Interface edits in a nanobody against a bacterial deaminase

The starting design was a nanobody of 126 residues, modelled against a mostly helical, glutamate-rich face of a bacterial 2-iminobutanoate/2-iminopropanoate deaminase. All structures and binding changes described here were predicted by computation, and none was observed in an experiment.

Target sequence: MQFISTENAPRPGGHYSQAVVHRGIVYAAGQLPIVPETGEKCLGTVEEQTERALMNLEAVLEAAGSGRDRVLRVTVYVSDISLWNRVNAVYAEFFGDHRPARTVVPTRDLHYGFFVEIDAVAATNSGTD

Starting nanobody, numbered sequentially along the chain: DVQLVESGGGLVQAGGSLRLSCAASGFTFSESPMYWGRQAPGKGREWVSGISFSGGNTAYASSVKGRFTISRDNAKNTLYLQMNNLKPEDTALYYCVKTERKYLLMGLRRSDPAYWGQGTQVTVSS

Structure prediction before any mutation:
């Protein structure tokens, strides 16, 4: 069991790892739209927040020996279901032809007033398909 | 007809700073992410930085992170790159870039349709 830490994604704000790798599977923690280098919160448009969260997710996946094309399942938390189409537009551009299993969960308030949080489960690059 | 005109390049000693500008026209600048790319002598083109349409999100290549700052002024249709602590390795022709992408900031793929300006030369002497 390997615990992942990279400076290219936000430092954990609590008692968790950015990801855990076990038996060729990456379990990535939920990513908020936080700038890794400064800790600044990206509270701009939902599109900008979604892109930042996905960039943070990709950084964690890459540190775990994985990448966006190896993602198996994604959970997308949105602060309001009305954001679904705008989040999906960014999400679809990010994944392109890759179509992971997905759940979108409407919540109420997310930490710090964010519109979106994203986690994922992925296979490592060295795993068999 | 997309037009991208870079300026602000020049010769600078290592450790110095330069600010690049790109005047953009022929598209709705405020609705498009924008990018800087560069090409060092004898090398391929490489992505340097990207910025979201509003400027609310930015991304940087690892080789420039912490030294370069991308910004934009949507009222002036202008993209900027503030380059600090320049190194000889930063010597390159710097390009302003627009793609068909709407959101992604990281990387520039050859498969993405793109417009590149004429470039502005940055030369960093040791």
């Amino acid at each position: 069991m390997q615990f992942i830490s990279t400076e290219n994604a936000p430092r954990p704000g609590g008692h968790y790892s950015q990801a855990v790798v076990h038996r060729g599977i990456v379990y990535a923690a939920g990513q908020l739209p936080i700038v890794p280098e400064t800790g600044e919160k990206c509270l701009g448009t939902v599109e900008e927040q979604t892109e930042r969260a996905l960039m943070n997710l990709e950084a964690v996946l890459e540190a775990a020996g994985s990448g966006r094309d190896r993602v198996l399942r994604v959970t997308v938390y949105v602060s309001d279901i009305s954001l679904w189409n705008r989040v999906n537009a960014v999400y679809a551009e990010f994944f392109g032809d890759h179509r992971p299993a997905r759940t979108v969960v409407p919540t109420r308030d997310l930490h710090y007033g964010f519109f979106v949080e994203i986690d994922a489960v992925a296979a490592t690059n060295s795993g068999t398909d | 007809d997309v037009q991208l005109v870079e300026s602000g390049g020049g010769l600078v000693q290592a450790g110095g700073s330069l600010r690049l500008s790109c005047a953009a026209s022929g598209f709705t600048f405020s609705e498009s992410p924008m990018y800087w790319g560069r090409q060092a002598p004898g090398k391929g083109r490489e992505w340097v930085s990207g910025i979201s349409f509003s400027g609310g999100n930015t991304a940087y290549a690892s080789s420039v992170k912490g030294r370069f700052t991308i910004s934009r002024d949507n009222a002036k249709n202008t993209l900027y790159l503030q380059m600090n602590n320049l190194k000889p390795e930063d010597t390159a022709l710097y390009y302003c870039v627009k793609t068909e992408r709407k959101y992604l900031l990281m990387g520039l793929r050859r498969s993405d349709p793109a417009y590149w300006g004429q470039g502005t030369q940055v030369t960093v002497s040791s």

In CDR2, Ser52, Ser54 and the Gly56 backbone hydrogen-bonded to target Glu48, while Asn57 and Thr58 engaged Arg52. In CDR3, the backbone from Lys102 to Leu104 bonded to target Glu93, Leu105 met Glu51, and Met106 rested on Met55. Framework Lys65 formed a salt bridge with target Glu37. Each step edited the binder, starting from the best design so far, called the parent.

1. Leu105Thr/Arg110Glu, both in CDR3, gave a predicted improvement in binding. Leu105 had packed on target Glu51 and bonded to it through its backbone, whereas Thr105 only grazed Met55. Position 110 had no lasting contact before or after. Binder Leu104 now held the backbone bond to Glu51 and lay on Met55, Asn57 gained bonds to Glu51 and the Glu48 backbone, and Lys65 reached Asn8. Some CDR2 packing was lost, but the rearranged hydrogen bonds may have outweighed it. Both edits were carried forward.

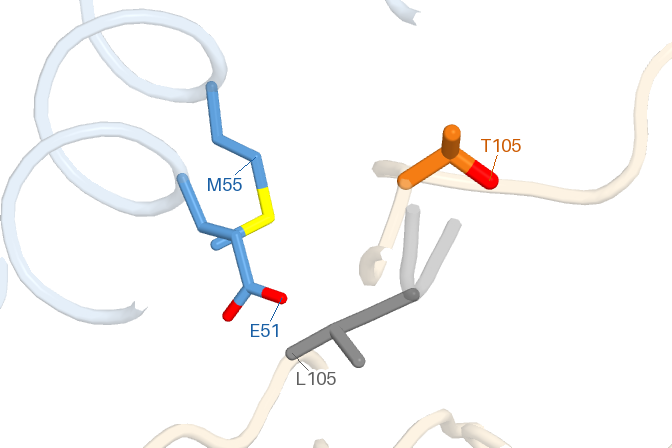
Leu105Thr near target Glu51 and Met55, with the old side chain in gray, the new one in orange and target residues in blue. Each close-up shows one of several predicted models, with close polar atoms joined by dashes; the text goes by what most predictions agree on, which may be fewer bonds.

2. With Gly56Trp/Lys102Leu, predicted binding worsened. Trp56 packed on target Lys41, Cys42 and Glu48, but gave up glycine's backbone bond to Glu48. Leu102 kept the backbone bond to Glu93, while binder Arg109 lost contact with Arg68 and Phe94. Trading a polar anchor for bulk, or removing a positive charge near an acidic surface, could have been responsible. The parent stood.

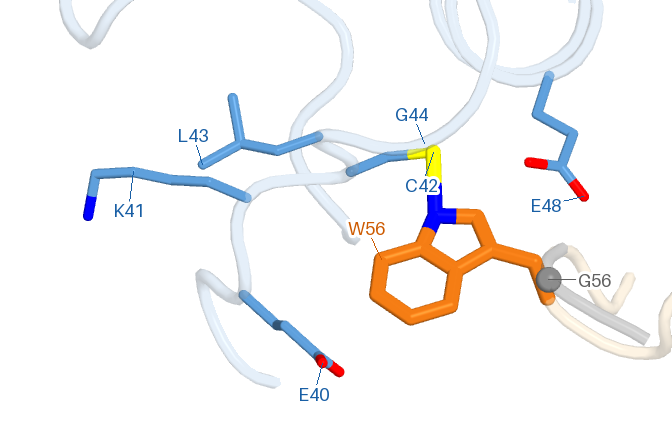
Gly56Trp beside target Lys41, Cys42 and Glu48.

3. Ser52Asp/Gly56Ser/Arg101Ile sharply lowered the modelled affinity and was discarded. Ser52 had sat lightly against target Glu48 and Glu51, and Asp52 put a negative charge beside both. Ile101 still packed on Glu93 but lacked arginine's salt bridge and its bond to that residue's backbone. Ser56 hydrogen-bonded to Glu48, making the two unfavorable charge changes the likelier causes.

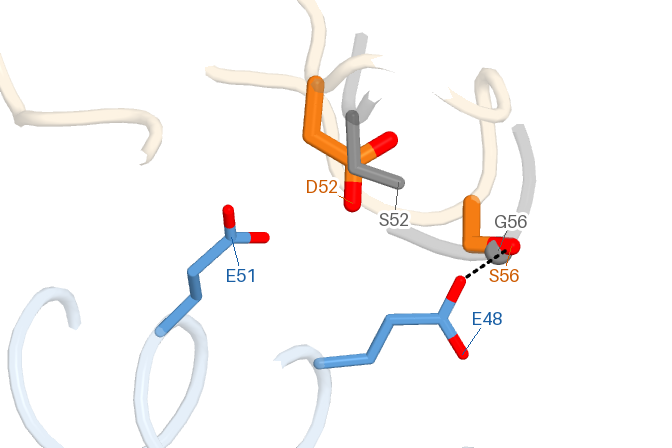
Ser52Asp and Gly56Ser with target Glu48 and Glu51.

4. With Ser54Thr/Leu104Gly included, the binder was predicted to underperform the parent, which was retained. Thr54 preserved the bond to target Glu48 and added packing. Gly104 had no side chain to cover Met55, and its backbone bonded to Glu93, leaving Glu51 to binder Thr105. Losing leucine's nonpolar contact plausibly loosened the loop, although the threonine was not tested alone.

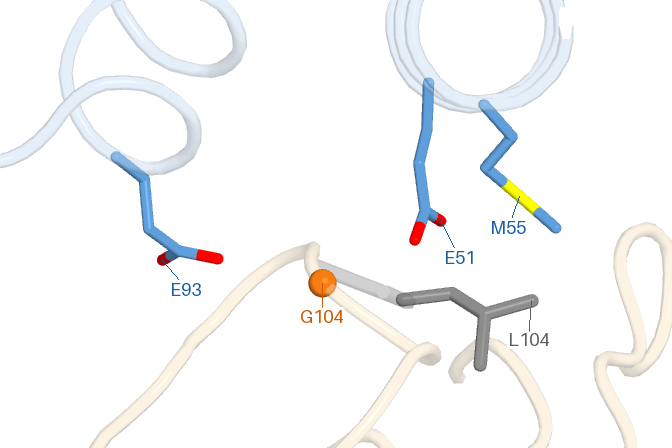
Leu104Gly among target Glu51, Met55 and Glu93.

5. Predicted binding strength for Gly56Asn/Leu104Glu was far below the parent's, and the pair was dropped. No reliable pose emerged, so the new contacts were unknown. In the parent, Gly56 bonded to target Glu48 and Leu104 lay on Met55 beside Glu51. A carboxylate at 104 would probably suit neither the methionine nor the nearby glutamate.

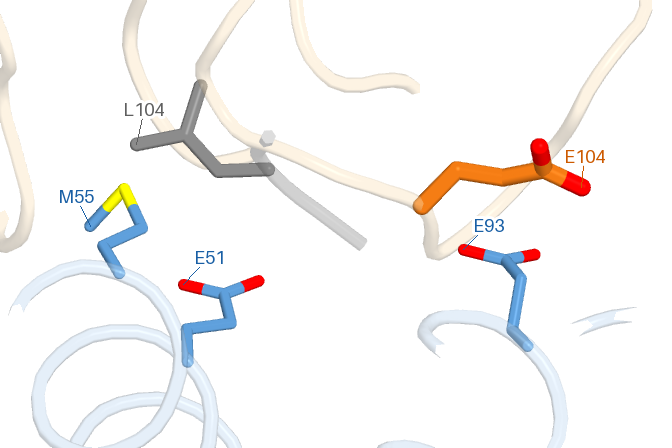
Leu104Glu laid onto the parent's pose, with target Glu51, Met55 and Glu93.

6. Tyr103Arg/Leu104Pro amounted to a large downgrade in predicted binding and was rejected. The complex could not be placed with confidence. Tyr103 had spread across target Glu47, Glu51, Ala89, Val90 and Glu93, a surface that flexible arginine might cover less well than a ring. Proline also lacks the backbone NH that leucine could donate to Glu51.

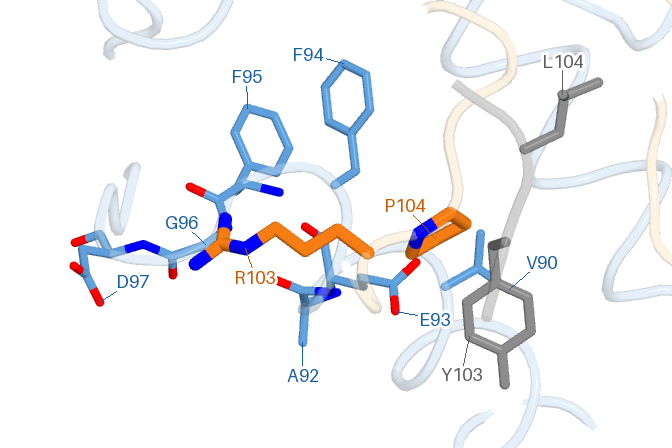
Tyr103Arg and Leu104Pro laid onto the parent's pose, near target Val90, Glu93 and Phe94.

7. Arg101Ser/Tyr103Leu/Leu104Ser brought a severe predicted impairment, with no trustworthy pose, and was not kept. The edits removed the side chains that paired with target Glu93, covered Val90 and lay on Met55. Shrinking all three probably left CDR3 too little to hold on with.

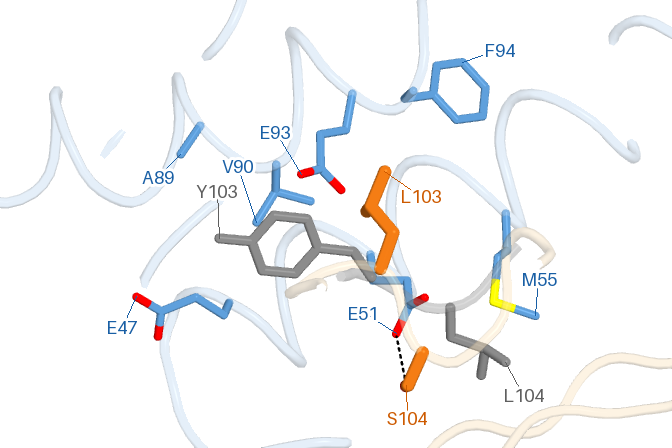
Tyr103Leu and Leu104Ser with target Glu51, Met55, Val90 and Glu93.

8. Binding with Asn57Ser/Leu104Gln weakened in the model, so the parent remained. Ser57 packed on target Glu48 but lost asparagine's bonds to Glu51 and the Glu48 backbone. Gln104 left Glu51 and Met55 to hydrogen-bond with Arg68 and Glu93, while binder Arg101 lost some of its hold on Glu93. The new polar contacts apparently did not repay those surrendered.

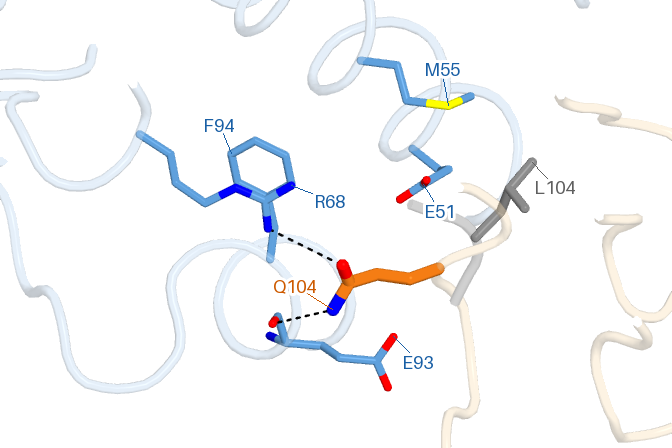
Leu104Gln with target Glu51, Met55, Arg68 and Glu93.

9. Ser52Gln/Leu104Tyr cut the predicted affinity steeply and was set aside. Gln52 packed on target Glu48 and Glu51 and bonded to the latter, where serine had scarcely made contact. Tyr104 kept leucine's backbone bond to Glu51 and its packing on Met55. These contacts did not explain the loss, though both larger side chains may have been hard to accommodate.

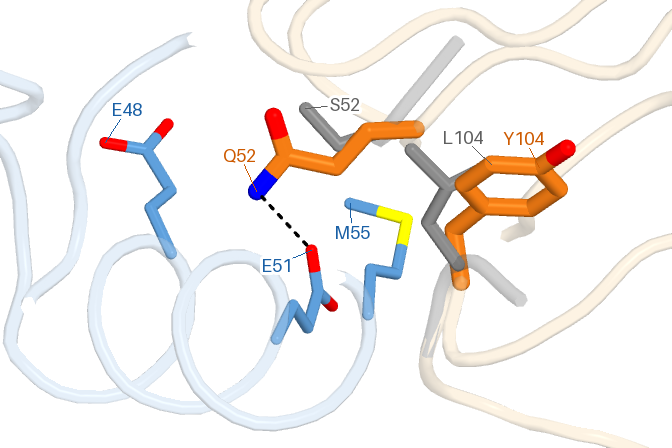
Leu104Tyr and Ser52Gln with target Glu48, Glu51 and Met55.

10. A binder carrying Ser54Asn/Tyr103Ile was expected to fall far short of the parent and was not pursued. Asn54 maintained the bond to target Glu48. Ile103 packed on Glu51, Val90 and Glu93 and reached Phe94, but lost Glu47, Ala89 and the backbone bond to Glu93. Despite some new contacts elsewhere, the result suggested that a branched aliphatic group was a poor substitute for the broad ring.

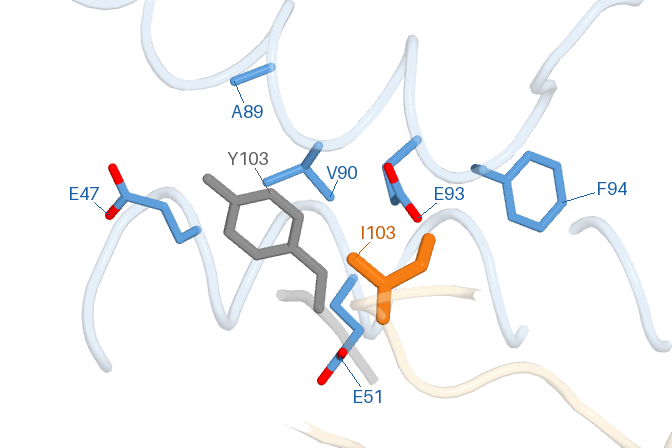
Tyr103Ile among target Glu47, Ala89, Val90, Glu93 and Phe94.

11. The Gly56Val/Tyr103Asn variant appeared to bind much more weakly in the prediction and was abandoned. It yielded no dependable pose. Valine put a branched, nonpolar group where glycine had bonded to target Glu48, and asparagine was presumably too small and polar to replace tyrosine over Ala89 and Val90.

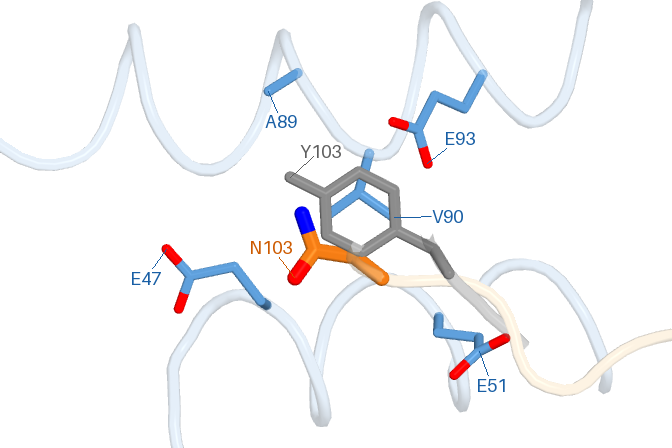
Tyr103Asn with target Glu47, Glu51, Ala89, Val90 and Glu93.

12. Ala59Ser/Lys102Arg/Thr105Lys was a downgrade in computed binding, leaving the parent in place. Ser59, like alanine, only brushed target Met55. Arg102 kept the backbone bond to Glu93 and added a salt bridge. Lys105, however, reached beyond threonine's position to pack on Phe94 and Arg68, bringing like charges together. That repulsion was the likeliest liability: even this acidic face had a basic spot.

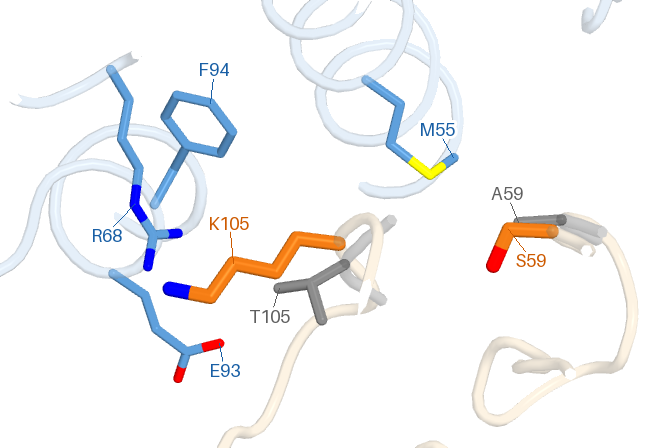
Thr105Lys and Ala59Ser with target Met55, Arg68, Glu93 and Phe94.

13. Ser52Tyr/Asn57Asp produced a large predicted impairment and was discarded. Without a credible pose, only the parent's contacts offered an explanation. Aspartate would lose the amide that donated bonds to target Glu51 and the Glu48 backbone, and would face those acids with a negative charge. Tyrosine may also have crowded the space at 52.

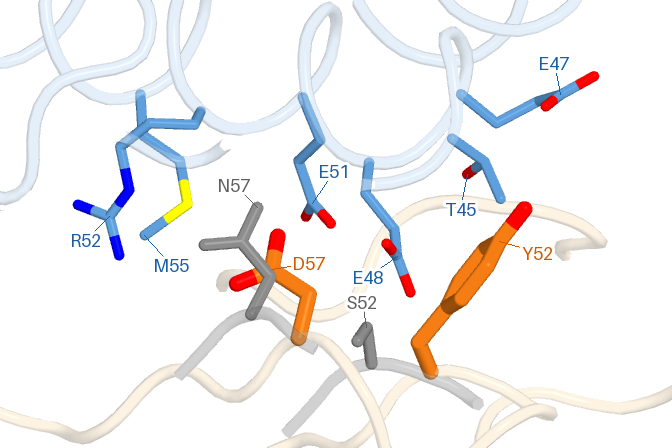
Asn57Asp and Ser52Tyr with target Glu48, Glu51 and Arg52.

14. With Gly56Ser/Met106Ser, predicted binding improved, and both edits entered the parent. Ser56 offered a hydroxyl well suited to the target Glu48 carboxylate, and hydrogen-bonded to it in place of glycine's backbone. Ser106 gave up methionine's packing on Met55 and only skimmed Met55 and Glu58. Neither edit could be credited alone, but the result suggested that Ser56 had not caused the loss in step 3.

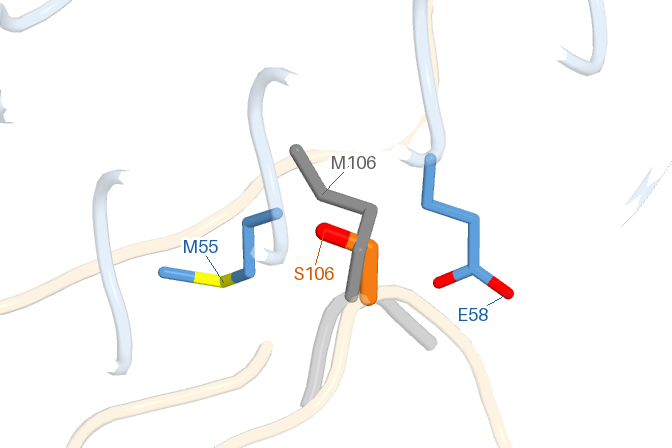
Met106Ser near target Met55 and Glu58.

15. Arg101Ser/Tyr103Leu/Leu104Glu greatly lowered the computed affinity relative to the new parent and was rejected. Its pose was too uncertain to interpret. As in step 7, the side chains resting on target Glu93, Val90 and Met55 were all replaced, and this time an acid was introduced where it would probably repel Glu51.

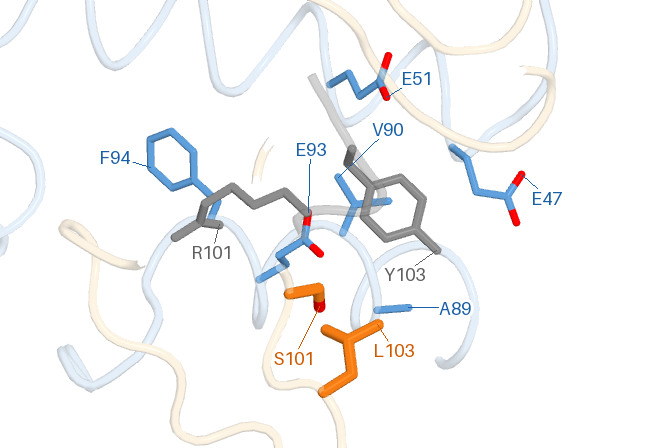
Tyr103Leu and Arg101Ser laid onto the parent's pose, with target Glu51, Val90 and Glu93.

16. With Lys102Arg/Gly107Arg/Pro113Val, the binder was predicted to outbind the parent, and all three edits were kept. Arg102 retained the backbone bond to target Glu93, and position 113 stayed out of steady contact. Gly107 had made no lasting contact, but Arg107 packed on Glu62 and formed a salt bridge with it. This was the most evident source of the gain, although packing also increased at binder Ser56, Asn57 and Leu104, while Tyr103 left Glu47.

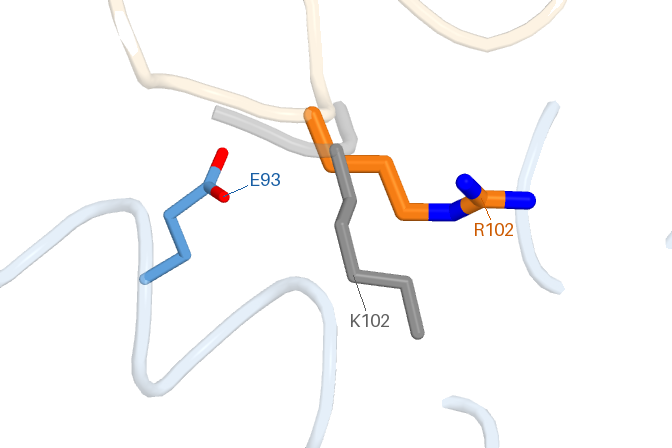
Lys102Arg beside target Glu93.

The design from step 16 was the best overall, with a confidently modelled interface and far stronger predicted binding than the start. It carried Gly56Ser/Lys102Arg/Leu105Thr/Met106Ser/Gly107Arg/Arg110Glu/Pro113Val.

Final nanobody: DVQLVESGGGLVQAGGSLRLSCAASGFTFSESPMYWGRQAPGKGREWVSGISFSGSNTAYASSVKGRFTISRDNAKNTLYLQMNNLKPEDTALYYCVKTERRYLTSRLRESDVAYWGQGTQVTVSS

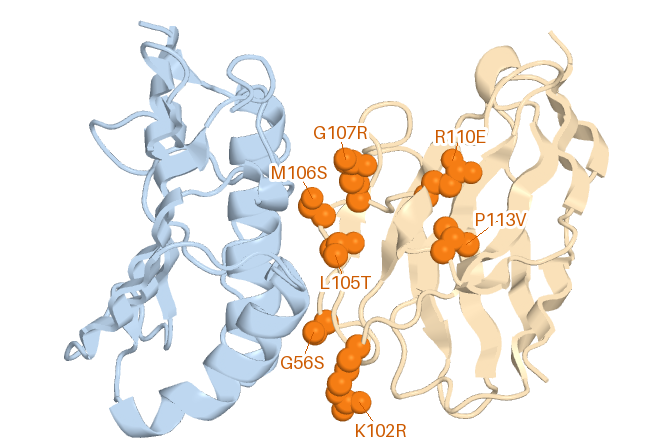
The whole final complex, with the target in pale blue, the binder in pale orange and side chains that differ from the start as orange spheres.

The predictions favored compact hydrogen-bond donors in CDR2: Ser54 and Ser56 for target Glu48, and Asn57 for Glu51 and the Glu48 backbone. In CDR3 they favored Arg101 against target Glu93, the Tyr103 ring over Val90, and Leu104 on Met55, with backbone bonds fastening the loop to Glu93 and Glu51. Small polar residues suited 105 and 106, the latter ending up bonded to target Glu58. Charge pairs completed the interface: binder Arg107 with Glu62, Arg109 with Glu58, Glu62 and Asp69, Asp112 with Arg68, and Lys65 with Glu37.

The predictions disfavored acids at binder positions 52, 57 and 104, larger side chains at 52, bulky or nonpolar ones at 56, and lysine at 105 near target Arg68. Every variant that replaced Arg101, Tyr103 or Leu104 fared worse. Because edits always came in groups, these preferences remained inferences, but together they pointed to preserving that CDR3 core and placing donors and positive charges where a target carboxylate could meet them.